The target is a Panacea domain-containing protein from Peptoniphilus: MYSIYDINVYIINYAFETNRSVTNLKLQKVLYFLYGFYYAITKKELFDENFEAWAYGPVVRKSYINYSMYGAEIIPPHNNYLDLLFDKNSKYSSESNVEYFNTIFEEKSKKTIDDILDLMLNISTMKLVDLSHDKGGPWYKSYEKGNKKAINKCLILNYFGSMSERTIE

The starting binder is a nanobody: QVQLQESGGGLVQSGGSLRLSCAASRNTFKIHFMGWYRQAPGNQRELVASILLMRFLIYVDSVKGRFTISRDIAENTVYLQMNSLNPEDTAVYYCKGGYISNGYLESYWGKGTQVTVSS

Co-folded model of the target and the binder:
Amino acid sequence: MYSIYDINVYIINYAFETNRSVTNLKLQKVLYFLYGFYYAITKKELFDENFEAWAYGPVVRKSYINYSMYGAEIIPPHNNYLDLLFDKNSKYSSESNVEYFNTIFEEKSKKTIDDILDLMLNISTMKLVDLSHDKGGPWYKSYEKGNKKAINKCLILNYFGSMSERTIE
Amino acid sequence: QVQLQESGGGLVQSGGSLRLSCAASRNTFKIHFMGWYRQAPGNQRELVASILLMRFLIYVDSVKGRFTISRDIAENTVYLQMNSLNPEDTAVYYCKGGYISNGYLESYWGKGTQVTVSS
Repeated sequence: MYSIYDINVYIINYAFETNRSVTNLKLQKVLYFLYGFYYAITKKELFDENFEAWAYGPVVRKSYINYSMYGAEIIPPHNNYLDLLFDKNSKYSSESNVEYFNTIFEEKSKKTIDDILDLMLNISTMKLVDLSHDKGGPWYKSYEKGNKKAINKCLILNYFGSMSERTIE
Repeated sequence: QVQLQESGGGLVQSGGSLRLSCAASRNTFKIHFMGWYRQAPGNQRELVASILLMRFLIYVDSVKGRFTISRDIAENTVYLQMNSLNPEDTAVYYCKGGYISNGYLESYWGKGTQVTVSS
């Protein structure tokens, strides 16, 4: 399992390095699908934090709050979350980003994450929201208007895990 | 090692149709996505259409309603049916396939096939 802080930073920086943009809303949808597909492929959870069912799909509350200062604006690349908060003179370094995440991810795990991200980041935010609302899916089963209810982790793991075990028609 | 072979490209008049194929050289377990990308001269390679986890069909807005991605499971082949082609669809089209190997996703690109749409 990885730190949600590292995963957030990795997603945002990966987007920047591949000429894509990430808002807080898009970050939350990408987190959900990355978590789900990573589990479907590896049978391992990407991080320990839970998702909540918000109006625009699943959200990790801690992750959302951490980037709430950007509102609906694009989140800039950053070396780590603390630098973003406290060191306005810190400059994002692509070289430092690569070096750090090579110490965090095993090569095969990183390649798996990158392939999922490349696909997810090419999908519009609202399409990702629509996909997260899938009838019978974890969000759909948990959502209550105005309630921001926690999504049972087993719903997420079973939903994505069952996809990887389907035989081809 | 998996090899991907594209075919079906060529020259077609505006308003015409083409069907692209992408065949994998080996039967693989649990293919999780296959997709079509394209690259026009001077541009980055961009997603066109994808089948995600054998279930989610994803199309970029510029091709929605005109292109259809499909799969022949028996032949381990992915197709892109391209209708109502226009000159802006001119590009090299690439297949990308992803499959699970030892609990990791391994992905490969095809060599590409040229599609040219004349006005």

The site is largely helical, with hydrophobic target residues such as F37, I41, L119, L131 and M163 alongside the acidic D115 and D134. Numbering is sequential along each chain, not by an antibody scheme. All structures and binding outcomes here come from computation rather than measurement. Each variant is built on and compared with the template, the best design so far.

Binder R55, in CDR2, forms a salt bridge with target D134 and touches M163; its neighbour F56 rests on target L131 and M163. Would R55E/F56V help or hurt predicted binding?

Result: Hurt, badly. No reliable binding arrangement emerges. Glutamate probably repels target D134, while valine covers less hydrophobic surface.

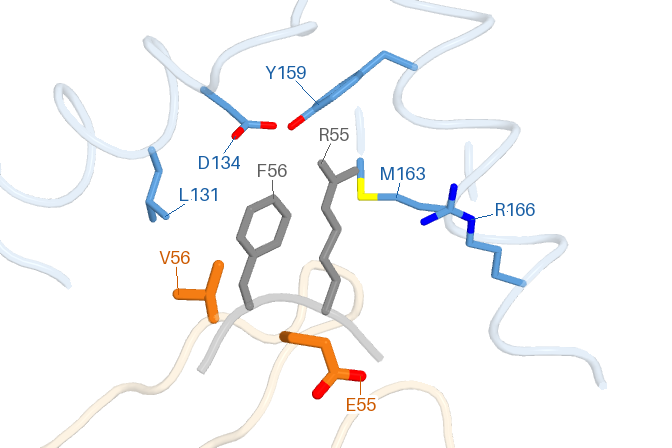
R55E/F56V near target L131, D134 and M163, with old side chains gray, new ones orange and target residues blue. Here and below, any dashes link polar atoms that lie close in one sampled model; the text goes by what most predictions agree on, which may be fewer bonds.

Binder K30, in CDR1, has no stable contact, and L53, in CDR2, touches target F37 and M163. What does K30F/L53M do to predicted affinity?

Result: Raises it, and this variant becomes the template. F30 meets target R166, and M53 adds target S164. Binder F33 gains target F37 and I41, and binder F56 reaches the target's own F33, suggesting a snugger fit that either replacement could cause.

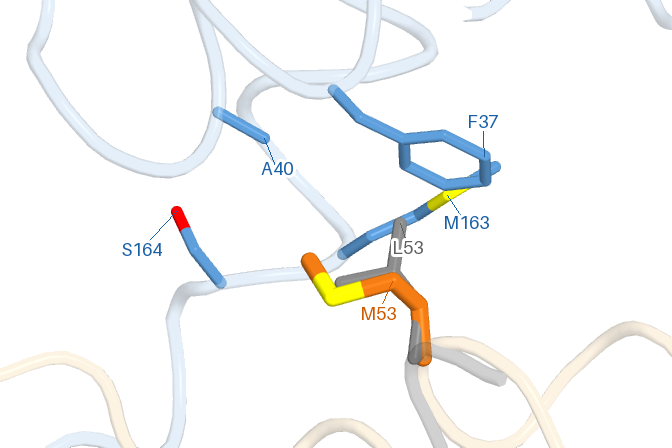
L53M beside target F37, M163 and S164.

Binder F33, in CDR1, lies against target F37, I41 and L119, and binder I100, in CDR3, also touches I41. Is it true that F33W/I100W leaves modelled binding unaffected?

Result: No, it drops sharply, with no convincing complex. One or both tryptophans may be too bulky for the space around target I41.

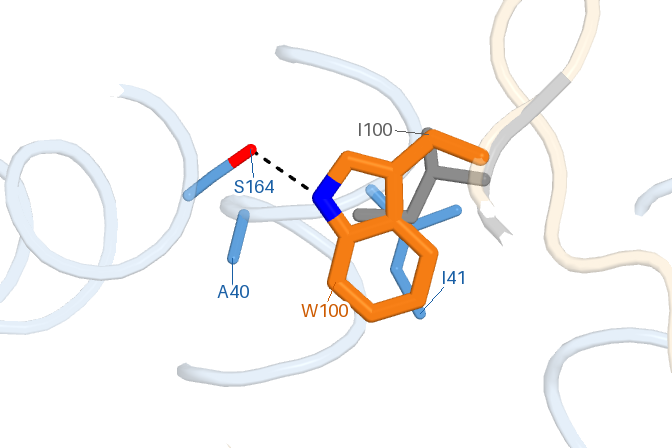
I100W near target A40, I41 and S164.

Binder T28, in CDR1, grazes target I168, while binder F56 sits among target F33, F37, L131, Y159 and M163. Would T28S/F56E help or hurt the computed interaction?

Result: Hurt, severely. The binder finds no dependable placement. Burying a charge in that hydrophobic pocket is the likely cost.

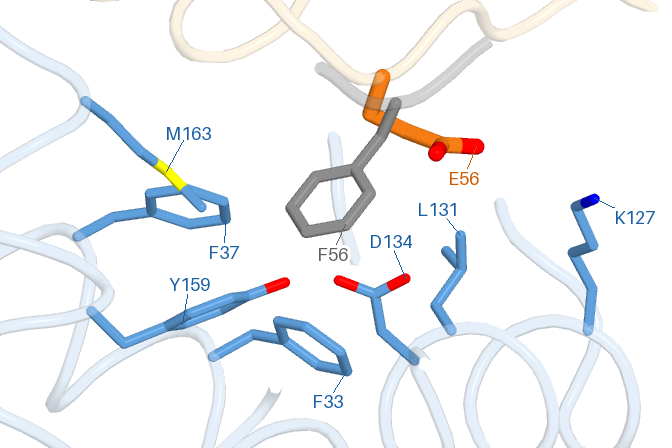
F56E among target F33, F37, L131, Y159 and M163.

Binder L52, in CDR2, touches target F37 and L119, beside the pocket holding binder F56. What does L52I/F56L do to expected affinity?

Result: Nothing meaningful, and the template stays. I52 keeps both contacts, while L56 only brushes target F37 and L131. Leucine may be hydrophobic enough to get by, or I52 may offset a loss.

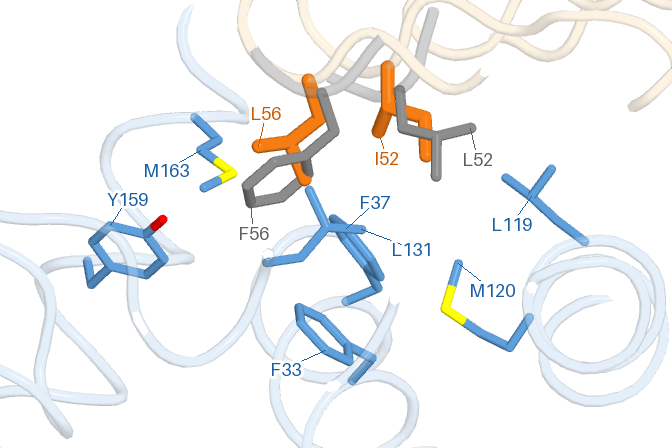
L52I/F56L near target F37, L119 and L131.

Binder F29, in CDR1, skims target I168, and binder I58, in CDR2, rests on target I123, K127 and L131. Is it true that F29V/I58L leaves predicted binding unchanged?

Result: No, it drops. V29 has no lasting contact and L58 loses target K127, although binder M53 gains target A40. Leucine's different branching may fit less well, or the lost ring may have supported CDR1.

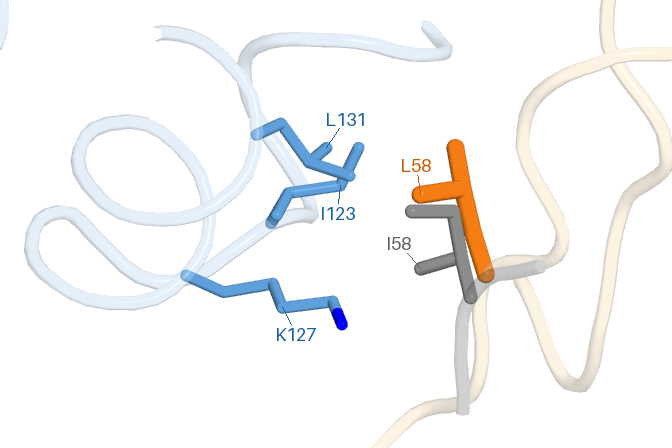
I58L beside target I123, K127 and L131.

Binder R55 pairs with target D134. Binder L105, in CDR3, touches target I41, T112 and D115, and its backbone hydrogen-bonds to T112. Would R55I/L105P help or hurt modelled binding?

Result: Hurt, greatly, leaving no trustworthy complex. Isoleucine cannot form the salt bridge, and proline may distort the backbone that meets target T112.

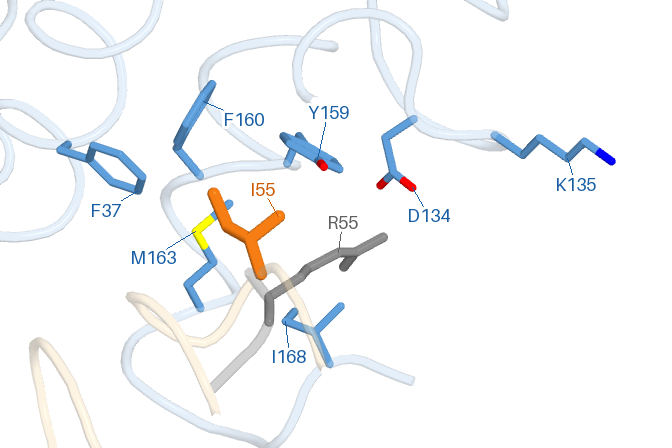
R55I near target D134, Y159 and M163.

Return to binder L52, on target F37 and L119, and binder F56, in its hydrophobic pocket. What does L52I/F56W do to computed affinity?

Result: Raises it, and both replacements join the template. I52 and W56 keep the same partners, though binder M53 loses target S164. Since L52I brought no gain alongside leucine, the larger ring probably helps by filling the pocket more fully.

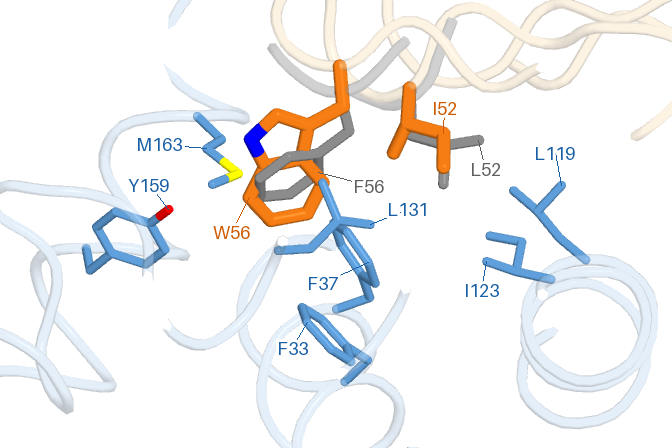
L52I/F56W among target F33, F37, L119, L131 and Y159.

Binder L57, in CDR2, grazes target K127, and binder S107, in CDR3, hydrogen-bonds to target D115. Is it true that L57I/S107E leaves predicted binding unaffected?

Result: No, it falls steeply. I57 still grazes K127, but E107 puts a negative charge against D115, which loses its salt bridge with binder K96. Repulsion is a plausible cause.

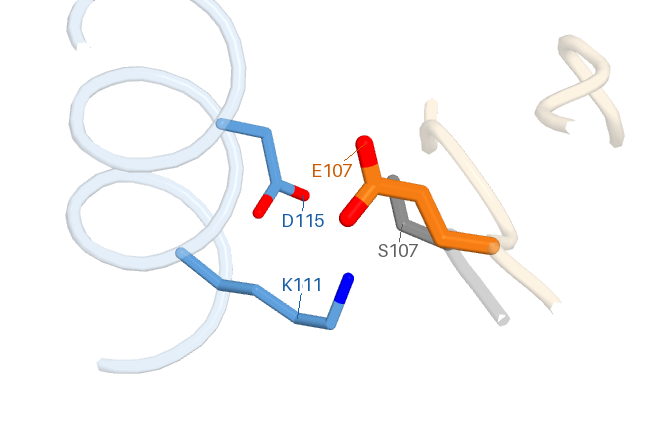
S107E beside target K111 and D115.

Binder G98, in CDR3, has no consistent contact, and L57 only just reaches target K127. Would L57I/G98L help or hurt the modelled interaction?

Result: Hurt. L98 reaches target L119, but binder F33 loses target I41, and binder S107 shifts its hydrogen bond from target D115 to K111. The added side chain may displace its neighbours.

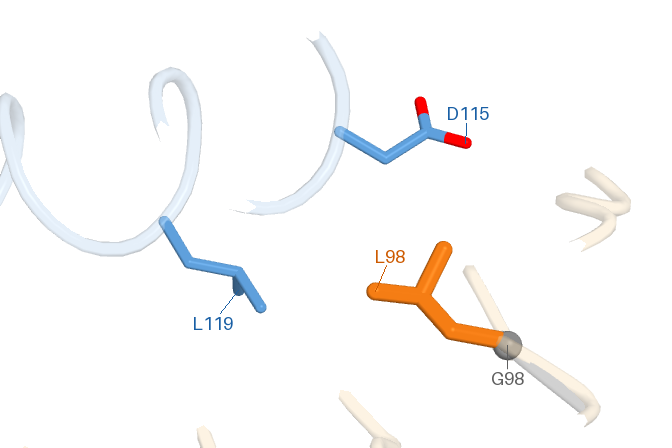
G98L near target D115 and L119.

In the current template, neither binder F29 nor G98 holds a stable contact. What does F29I/G98L do to expected affinity?

Result: Lowers it. L98 touches target D115 and L119, but binder F33, I52 and I58 lose target I41, L119 and L131, respectively. Both variants with G98L suffer, which suggests that glycine's small size or flexibility matters.

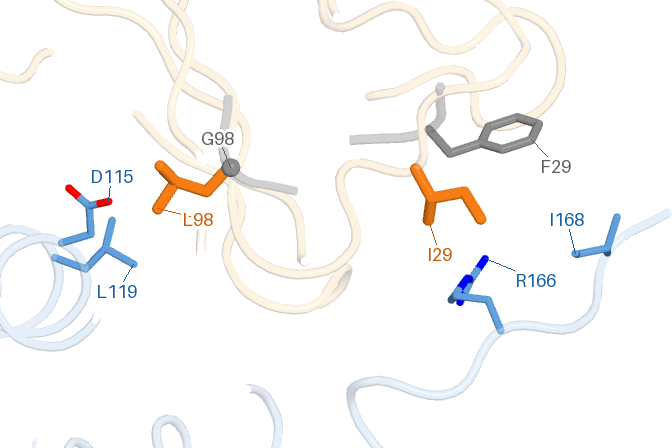
F29I/G98L with target D115, L119, R166 and I168.

Binder W56 fills the hydrophobic pocket, and S107 hydrogen-bonds to target D115. Is it true that W56P/S107T leaves computed binding unchanged?

Result: No, it drops sharply, and no credible arrangement remains. Proline probably empties the pocket and bends CDR2; threonine's share cannot be separated out.

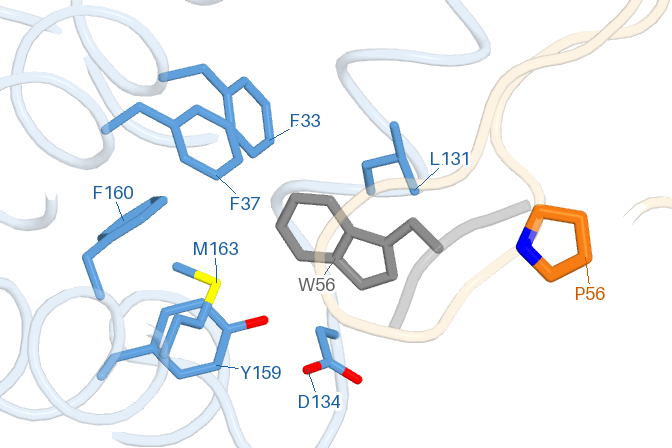
W56P among target F33, F37, L131, Y159 and M163.

Binder R55 bridges to target D134 and lies along Y159 and M163, while binder L105 holds target I41 and T112. Would R55V/L105V help or hurt predicted binding?

Result: Hurt, by a wide margin. V55 loses the salt bridge and merely brushes M163. V105 keeps I41 but leaves T112, its backbone bonding to target K111 instead. Valine seems too short for either role.

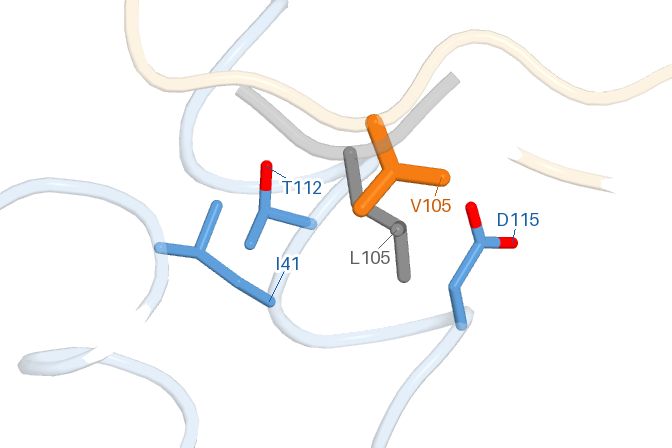
L105V beside target I41, T112 and D115.

Binder M54, in CDR2, and Y99, in CDR3, make no persistent contact in the template. What does M54D/Y99A do to modelled affinity?

Result: Nothing meaningful, so neither is kept. D54 gains a salt bridge with target R166, while binder I58 loses target L131. The new ion pair may only repay the cost of shedding water.

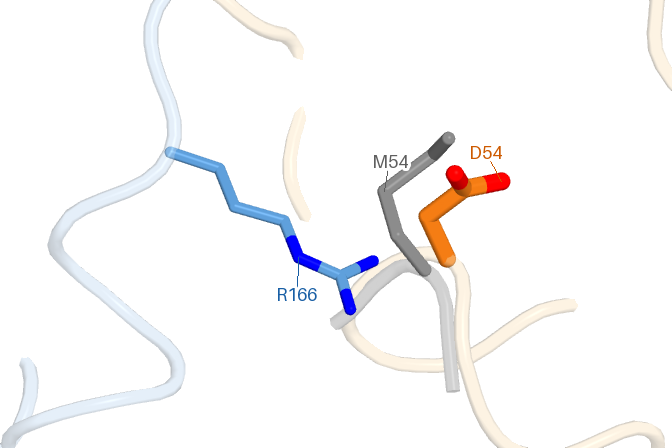
M54D beside target R166.

In CDR3, binder G103 skims target I41 and T42, and binder Y104 lies on target K108 and S109. Is it true that G103L/Y104L leaves predicted binding unaffected?

Result: No, it drops. L103 meets target T42 and K43, but L104 keeps only K108, and binder L105 loses both its packing and its hydrogen bond with target T112. The loop has probably shifted.

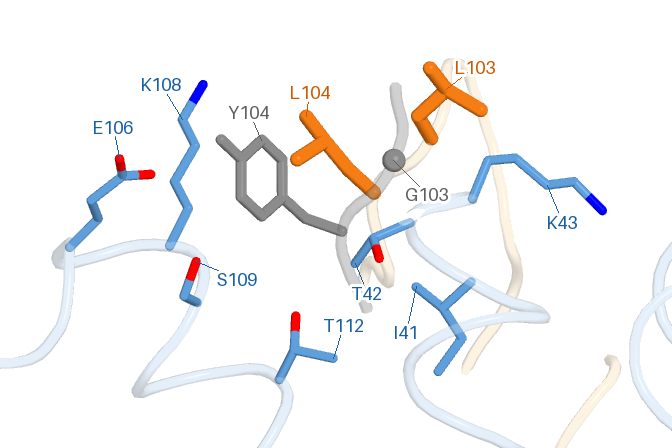
G103L/Y104L near target T42, K43, K108, S109 and T112.

Again binder R55 engages target D134, Y159 and M163, while binder Y99 has no regular partner. Would R55K/Y99R help or hurt the computed interaction?

Result: Neither, really, and the template stays. K55 preserves the salt bridge and packing, and R99 finds no partner. A long, positive side chain appears to be what position 55 needs.

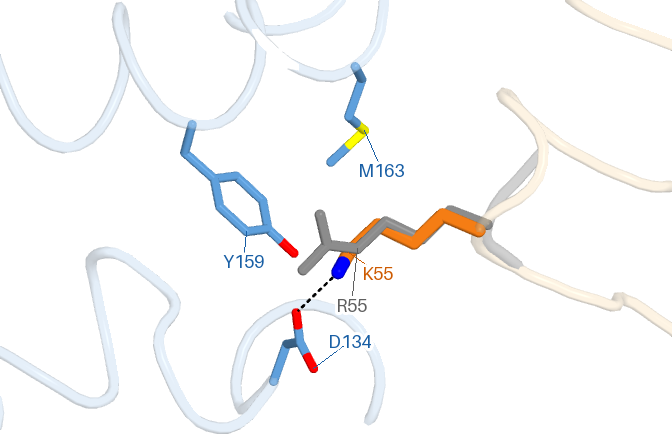
R55K beside target D134, Y159 and M163.

Binder F29 has no lasting contact, and S107 hydrogen-bonds to target D115. What does F29Y/S107R do to expected affinity?

Result: Lowers it greatly, even though R107 forms a salt bridge with D115. Y29 gains nothing, binder I52 loses target L119, and binder I58 loses target K127 and L131. Arginine's bulk may lever CDR2 out of place.

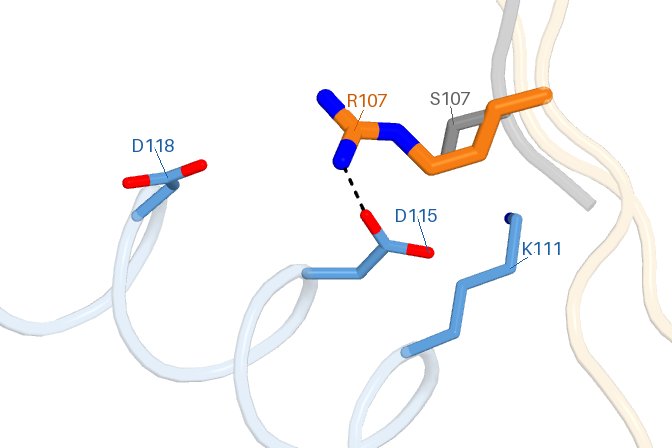
S107R near target K111, D115 and D118.

Take the same bond between binder S107 and target D115, along with the unengaged binder Y99. Is it true that Y99L/S107Y leaves modelled binding unchanged?

Result: No, it falls steeply. Y107 presses on D115 without the hydrogen bond. Binder F33 loses target F37 and I41, and binder L47, in the framework, loses target N122. Position 99 tolerates other replacements, so crowding at 107 is the likelier cause.

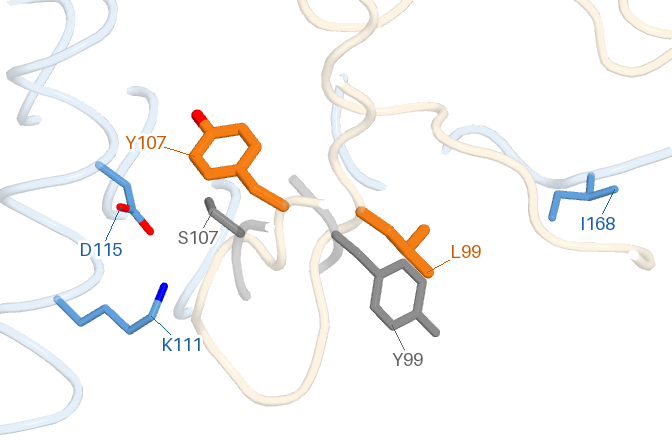
Y99L/S107Y with target K111, D115 and I168.

The best design carries K30F/L52I/L53M/F56W and is predicted to bind far better than the start, through a confidently modelled interface: QVQLQESGGGLVQSGGSLRLSCAASRNTFFIHFMGWYRQAPGNQRELVASIIMMRWLIYVDSVKGRFTISRDIAENTVYLQMNSLNPEDTAVYYCKGGYISNGYLESYWGKGTQVTVSS

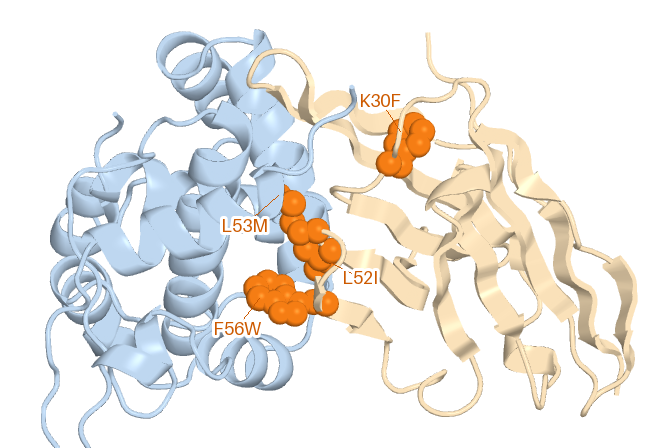
The final complex, target pale blue and binder pale orange, with side chains that differ from the start as orange spheres.

What, then, does this target want? The predictions favor a large aromatic at binder position 56, best of all tryptophan, in the pocket of target F33, F37, L131, Y159 and M163. Beside it they favor arginine or lysine at 55, paired with target D134. Binder F33, I52, M53 and I58 supply the surrounding hydrophobic packing, with M53 and F30 favored as a pair. In CDR3, the preferred arrangement keeps Y104 on target K108 and S109, L105 on target I41 and T112, and K96 and a small serine at 107 on target D115.

Because the replacements come in pairs, individual blame is an inference. Still, the predictions disfavor acids at binder positions 55, 56 and 107, proline at 56 or 105, and extra bulk at 98, at 107 or around target I41. A new contact seldom seems worth disturbing those already in place.